An aspartate with a phenylalanine beside it marks one loop of the target, next to a patch of strands bearing largely nonpolar side chains. The target is an amino acid-binding protein from Myxococcia, or possibly one domain of it, and the binder is an 85-residue minibinder. All structures and outcomes here come from computation, and none has been measured in an experiment.

Target sequence: MFQKDIQLCVFLRNQVGKLAEVCDLLGSRGVNIRALNVSPGPDFGVMRMVVDEAGRAEAALEEQGLPFLEVEVLTAELPNRPGMAARLGKKLSEAGVNIEYTFFSGGAPETTALMVFMVSDIEKALECLKDCSLE

Starting binder: GSKMIIITKVKDPKVVKVIDQVLHEHFPDDIVSVEAEPDEDDPNLIVVEVTLTTDNPGDDFAQAIRIVERILEVAGPPPPMIIFQ

Here is the predicted structure of the unmutated complex.
Amino acid sequence: MFQKDIQLCVFLRNQVGKLAEVCDLLGSRGVNIRALNVSPGPDFGVMRMVVDEAGRAEAALEEQGLPFLEVEVLTAELPNRPGMAARLGKKLSEAGVNIEYTFFSGGAPETTALMVFMVSDIEKALECLKDCSLE
Amino acid sequence: GSKMIIITKVKDPKVVKVIDQVLHEHFPDDIVSVEAEPDEDDPNLIVVEVTLTTDNPGDDFAQAIRIVERILEVAGPPPPMIIFQ
């Protein structure tokens, strides 16, 4: 299943425990993090996540004065088997859609994995994946 | 003080708020203001003006540039144009 989704990008100060604080905040508000990636940097880190309750997460972040942005991403629920991400990536590439970055959350074997893709053209990505059930 | 001028196609008004928040976190005594307005000539562009307290910020100016560039990169393509005065 392929969807356009909201990714939250939280700008984390380079301080011990900052990631855990955000995770605790979201957990206390009943928000489940479906996929998470943290990109470090010399000035700050970027916590990228897709959550189950984006509006609630945004409200919690705003209430705490945490700086964040929303960006559109493609989310894909893929069989948790070897080669599935590569097949998706090849299909997007053949359609002329560039992948800027991707990350995923693991799942139990024989289940689905949630993959998050930042792509150059999300509407084109959705169109080229419309009938992608062979995988 | 000196000014950092950022020209970007990123239209999310939250981007300016994030720039303001992150810059003030890193430079609590050195940022006067972060303001934004549409470009006079191209309505698809936003001009963000960062005003500093000092004319000679030194290494802090370079760090401020890196911070803004990375925030705008996170916000999405295309890359910004940053002009200094």

The binder meets the site with two helices. From the first, Val15, Val18 and Val22 cover a surface that includes the target's Phe11, Phe44, Pro67 and Leu69, while His26 reaches the backbone of the target's Asp43. The second sets Gln63, Arg66, Ile67 and Arg70 against the Asp43 loop, and Ile71 and Val74 against the adjoining nonpolar patch. Each mutant is built on and compared with the current lead, which at first is the starting design.

Ala75→Leu with Gln85→Asn is predicted to be very harmful, and the complex cannot be modelled with confidence. Ala75, on the second helix, only grazes the target's Leu69 and Val71, and Gln85 makes no lasting contact at the binder's tail. Crowding by leucine is plausible, but the two substitutions are not tested apart.

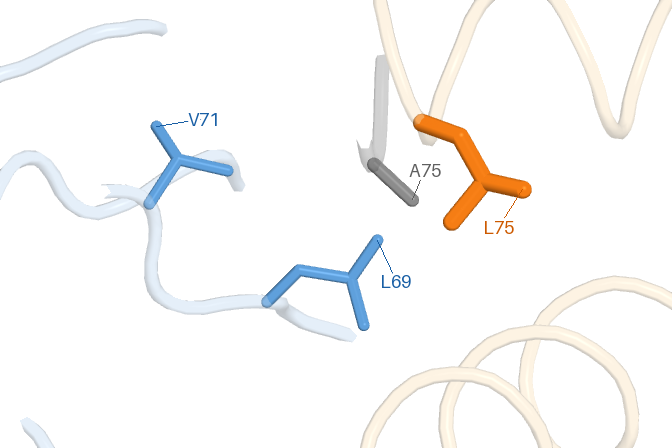
Ala75→Leu is overlaid on the earlier pose near target Leu69 and Val71, with the old side chain gray, the new one orange and target residues blue. In every panel, a dashed line is a polar contact in that particular model; the text goes by what most predictions agree on, which may be fewer bonds.

Phe84→Tyr is predicted to be harmless but brings no gain. Neither ring engages the target from this position on the binder's fourth strand, so the added hydroxyl has no partner across the interface. A salt bridge from binder Lys14 to target Glu70 disappears at no evident cost.

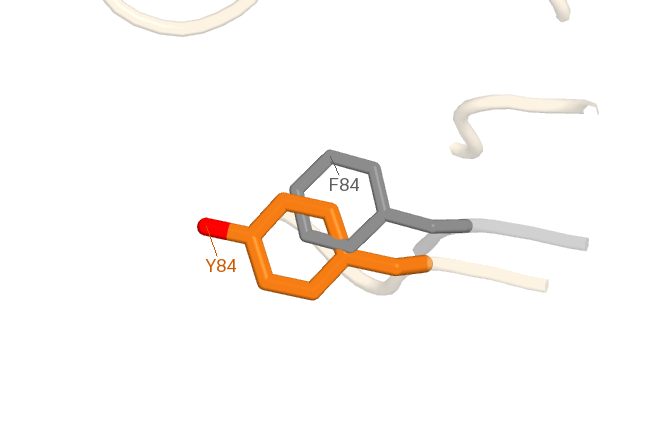
Phe84→Tyr is shown with no target residue near enough to draw.

With Arg70→Leu, the binder is predicted to bind far more weakly, and no reliable pose emerges. The arginine lies against the target's Phe44 and hydrogen-bonds to the backbone of Ser39, Pro40 and Phe44. Leucine keeps some nonpolar bulk but has neither the reach nor a charged tip, both of which probably suit this loop's backbone carbonyls.

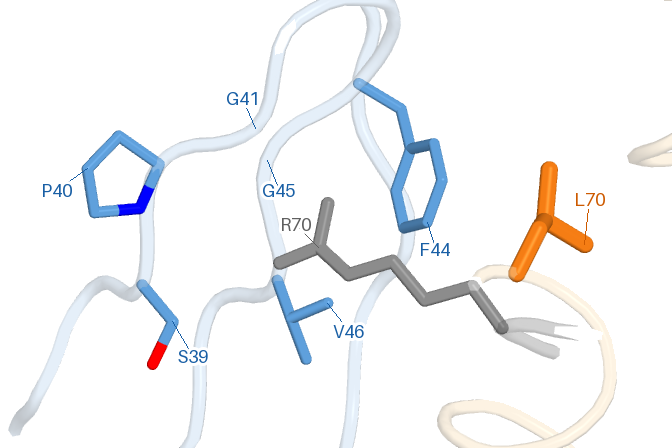
Arg70→Leu is shown beside target Ser39, Pro40, Phe44 and Val46.

Val18→Lys is far inferior by the score and leaves the binder's placement uncertain. Val18 sits on the first helix among the target's Phe11, Pro67, Phe68 and Leu69. Lysine would bring a charge into these greasy surroundings, where the cost of shedding its water is unlikely to be repaid.

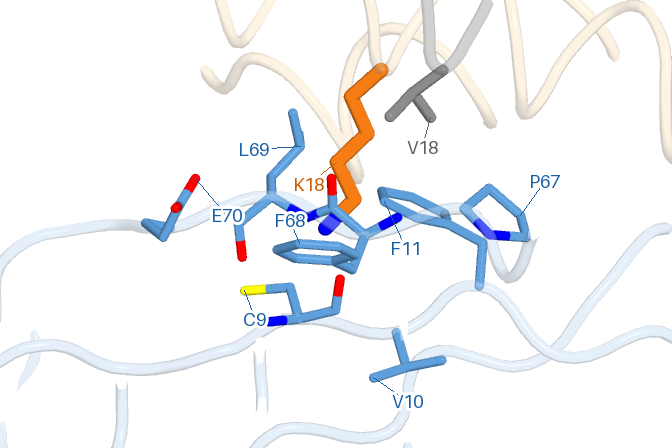
Val18→Lys is overlaid on the earlier pose among target Phe11, Pro67, Phe68 and Leu69.

The mutant combining His26→Asn and Arg70→Trp is predicted to bind much more weakly. Asn26 rests on the target's Phe44 but lacks the histidine's hydrogen bond to the Asp43 backbone. Trp70 spreads over target Phe11, Pro40, Gly41, Pro42 and Val46 without the arginine's hydrogen bonds, and binder Glu25 and Ile71 part from target Arg13 and Phe44, respectively. Broader packing does not seem to replace the polar contacts, though either substitution could be responsible.

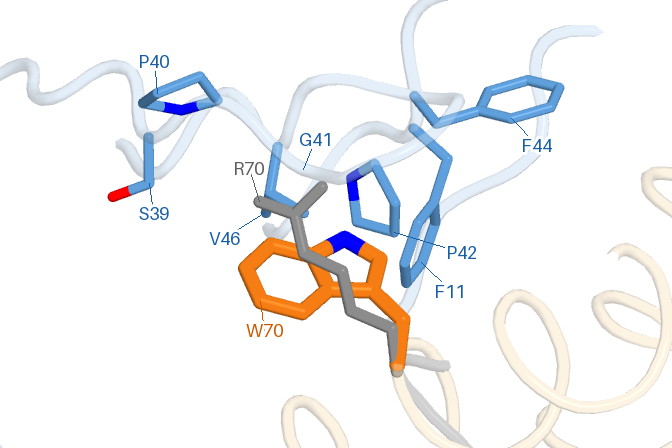
Arg70→Trp is shown against target Phe11, Pro40, Gly41, Pro42 and Val46.

Gln63→Asn together with Ala75→Val is predicted to be severely harmful, yielding no dependable model of the complex. Gln63 hydrogen-bonds to the target's Asp43, and asparagine, one methylene shorter, may fall short of it. Valine adds a branched side chain, less suited to a helix, beside target Leu69 and Val71. Their separate effects are unknown.

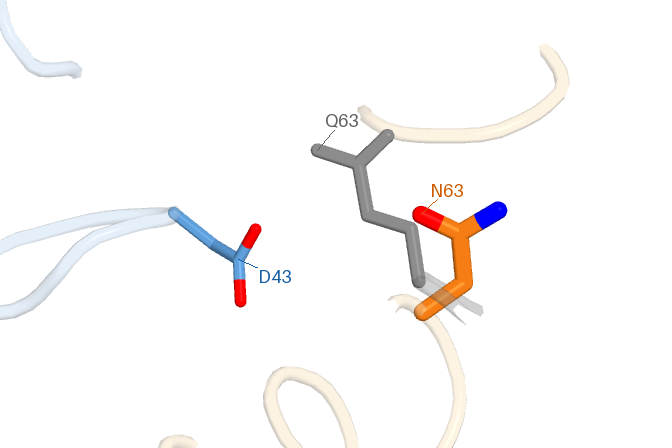
Gln63→Asn is overlaid on the earlier pose next to target Asp43.

Pairing Val18→Trp with Ala75→Tyr gives a mutant that is inferior by the score. Trp18 keeps the target's Pro67 and Leu69 but loses Phe11 and Phe68, while Tyr75 settles against Leu69 and Val71. New contacts appear, including a salt bridge from binder Glu25 to target Arg13, yet binder Arg70 releases the backbone of Ser39 and Pro40, and Val74 leaves Val46. The large rings may be nudging the helices out of position.

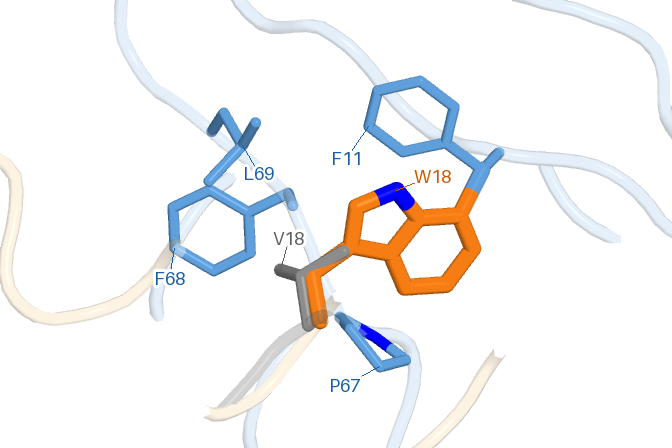
Val18→Trp is shown with target Phe11, Pro67, Phe68 and Leu69.

His26→Arg plus Arg66→Glu is predicted to bind more weakly. The salt bridge to the target's Asp43 moves from binder position 66 to 26, and Glu66 finds no stable partner. Binder Gln63 also loses its hydrogen bond to Asp43, and Ile71 its contact with Phe44. Supplying the positive charge from the other helix apparently does not compensate, at least with an acid placed near the aspartate.

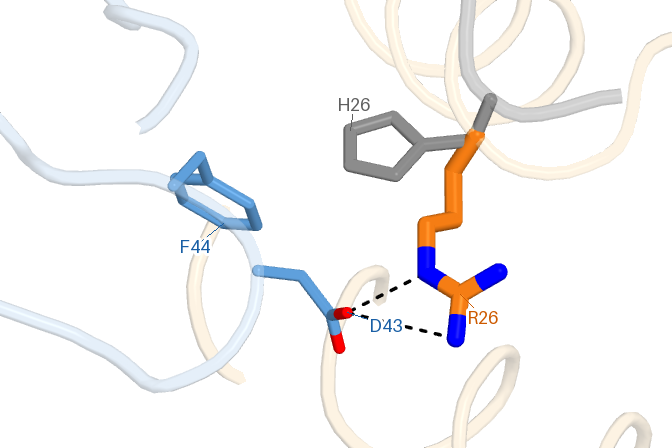
His26→Arg is shown beside target Asp43 and Phe44.

Arg66→Phe with Val74→Ala is predicted to be harmful. Phe66 trades the salt bridge with target Asp43 for packing on Pro42, and Ala74 still touches Cys9 and Phe11 but no longer reaches Val46. Binder Asp12 and Pro77 pick up contacts with target Glu70 and Met118, while the Lys14 bridge to Glu70 and the Arg70 bond to Pro40 go. Both substitutions remove an interaction, so this mutant cannot apportion the loss.

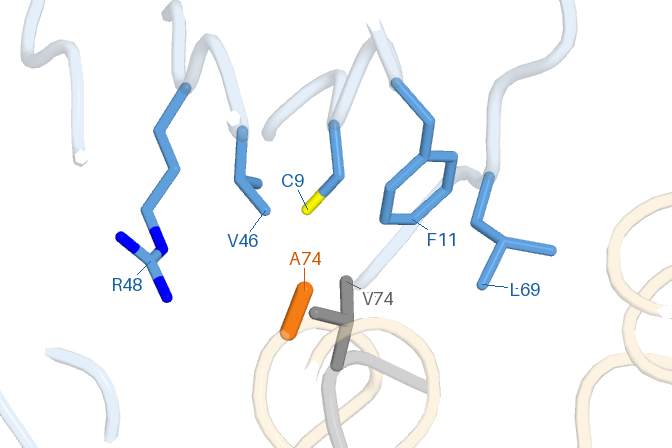
Val74→Ala is shown near target Cys9, Phe11 and Val46.

On its own, Arg66→Gln is inferior by the score. Glutamine is polar but neutral and makes no sustained contact where arginine pairs with the target's Asp43, although binder His26 now leans on that aspartate. Every replacement at 66 forfeits this salt bridge, and this mutant suggests that the loss matters by itself.

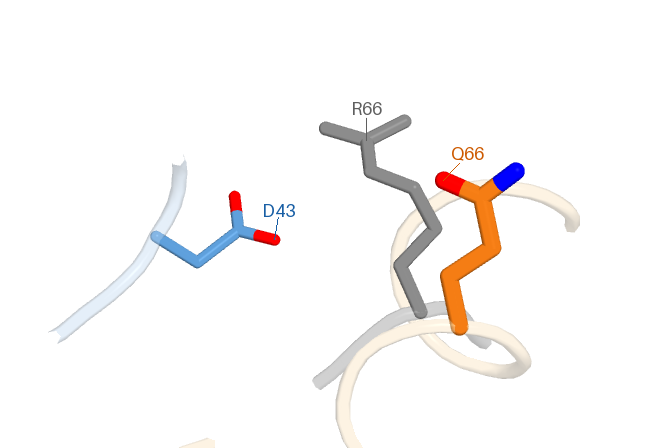
Arg66→Gln is shown next to target Asp43.

Arg70→Lys is predicted to bind more tightly and becomes the current lead. Lysine still lies along the target's Phe44, but it gives up the backbone hydrogen bonds and sits near the like charge of target Arg48. Binder Lys14 also loses target Glu70, and Val18 loses Pro67. These contacts do not explain the gain. Unlike leucine and tryptophan, lysine does preserve a long, flexible, positive side chain, which may be the real requirement here.

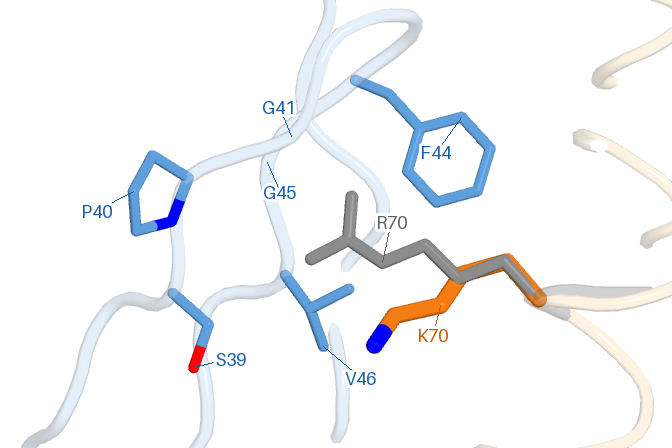
Arg70→Lys is shown beside target Ser39, Pro40, Phe44 and Val46.

Glu25→Gly with Lys70→Arg is superior by the score, and both are carried forward in the current lead. Arg70 recovers its hydrogen bonds to the target loop, and binder Val18 regains Pro67. Glu25, on the first helix, packs against the target's Arg13 and hydrogen-bonds to it through the backbone, whereas glycine merely brushes it. Because position 70 is back to its original residue, Gly25 accounts for the advantage over the starting design, though the contacts do not show why. Lysine is not tested alongside Gly25.

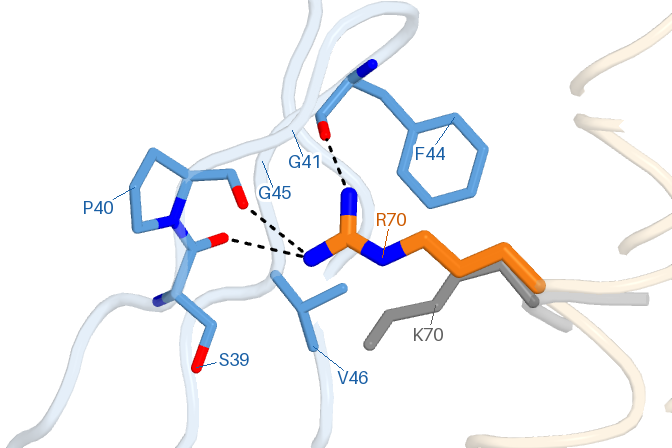
Lys70→Arg is shown beside target Ser39, Pro40, Phe44 and Val46.

Val74→Ala alone is predicted to bind far more weakly. Valine fits against the target's Cys9, Phe11 and Val46, while alanine retains only Phe11. Binder Val22 also slips off Phe11, and Arg70 loses the backbone of Ser39 and Pro40. The valine's methyl groups probably both fill this nonpolar spot and help seat the second helix.

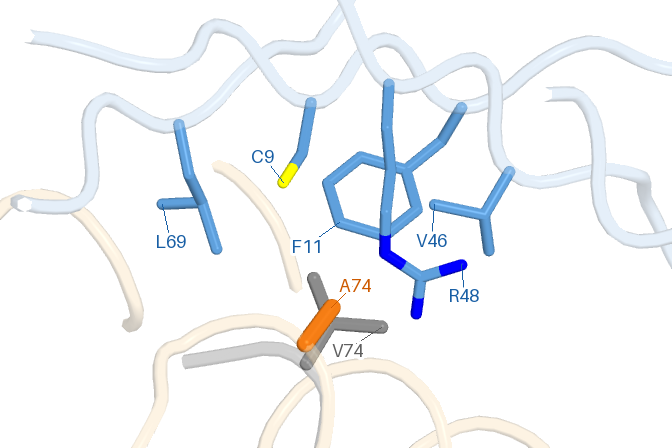
Val74→Ala is shown with target Cys9, Phe11 and Val46.

Combining His26→Asn with Val74→Ala is predicted to be very harmful. Ala74 again holds only the target's Phe11, and Asn26 hardly reaches Asp43, whose backbone the histidine bonds to. Since the alanine causes a large drop by itself, little can be concluded about the asparagine except that it offers no rescue.

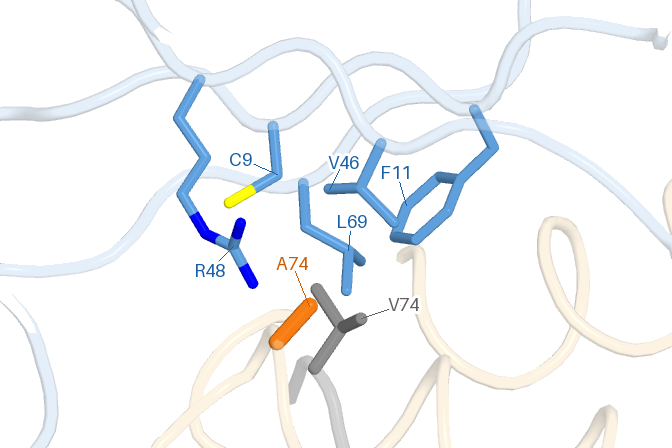
Val74→Ala, here accompanied by His26→Asn, is shown near target Cys9, Phe11 and Val46.

Ile67→Val is far inferior by the score. Both side chains touch the target's Asp43 and Phe44 from the second helix, and binder His26 even adds packing against Asp43, so the contacts leave the size of the drop unexplained. Losing a single carbon may loosen the fit against Phe44 or within the binder.

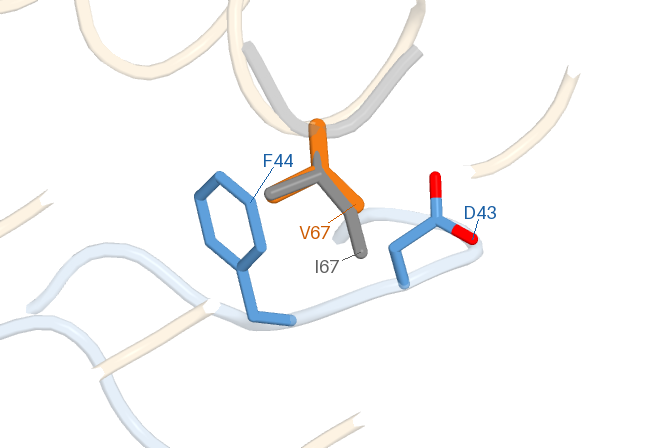
Ile67→Val is shown against target Asp43 and Phe44.

Ile82→Tyr is predicted to be neutral, so the current lead stays. Like position 84, it lies on the binder's fourth strand, where neither the old nor the new side chain holds on to the target.

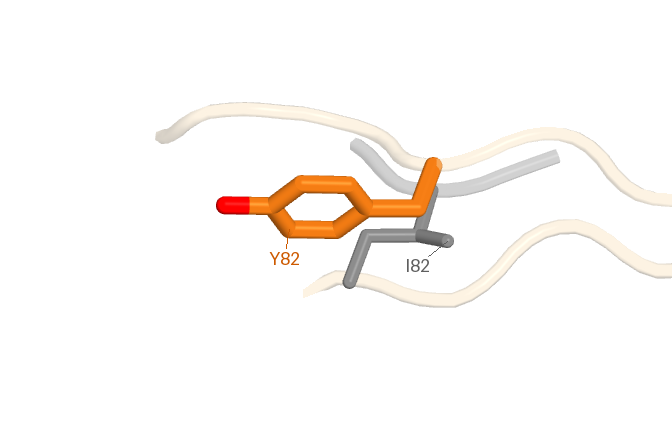
Ile82→Tyr is shown with no target residue in range.

With Gln63→Lys, the binder is predicted to bind more weakly. A positive charge might seem ideal near the target's Asp43, but lysine makes only a glancing contact where glutamine forms a hydrogen bond. Binder Lys17 gains a salt bridge with target Glu62, and Val18 loses Pro67. With Arg66 already pairing with the aspartate, a well-placed amide appears more useful than another charge.

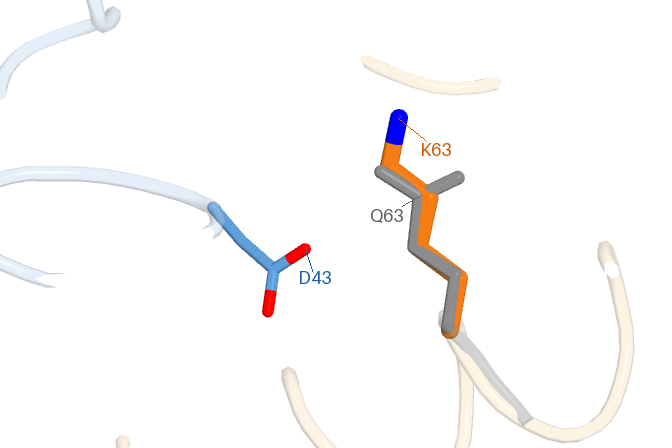
Gln63→Lys is shown next to target Asp43.

The best design overall is the Gly25 mutant with Arg70 restored. It differs from the start only by Glu25→Gly, is far superior by the score, and has a confidently predicted interface.

Final binder: GSKMIIITKVKDPKVVKVIDQVLHGHFPDDIVSVEAEPDEDDPNLIVVEVTLTTDNPGDDFAQAIRIVERILEVAGPPPPMIIFQ

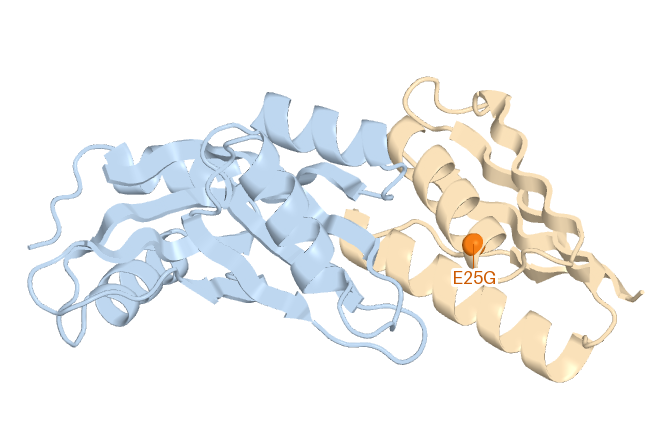
The final complex is shown with the target pale blue, the binder pale orange and the changed position, Gly25, as orange spheres.

For this target, the predictions favor a snug nonpolar fit bordered by polar contacts to the Asp43 loop. On the binder, Val18, Val22, Ile67, Ile71 and Val74 cover the surface around the target's Phe11 and Phe44. Shrinking position 67 or 74, or putting a charge at 18, carries a large predicted cost. Bulkier residues at 75, and tryptophan at 18, also fare poorly, though they appear only in paired substitutions.

At the loop, the predictions favor Arg66 for the salt bridge to target Asp43 and Gln63 for a hydrogen bond to it, with His26 retained on weaker evidence. Position 70 suits a long, positive side chain lying along target Phe44, either arginine or lysine, and a nonpolar replacement is best avoided. Glycine is preferred to glutamate at 25, facing target Arg13, while tyrosine at 82 or 84, away from the interface, offers no predicted benefit.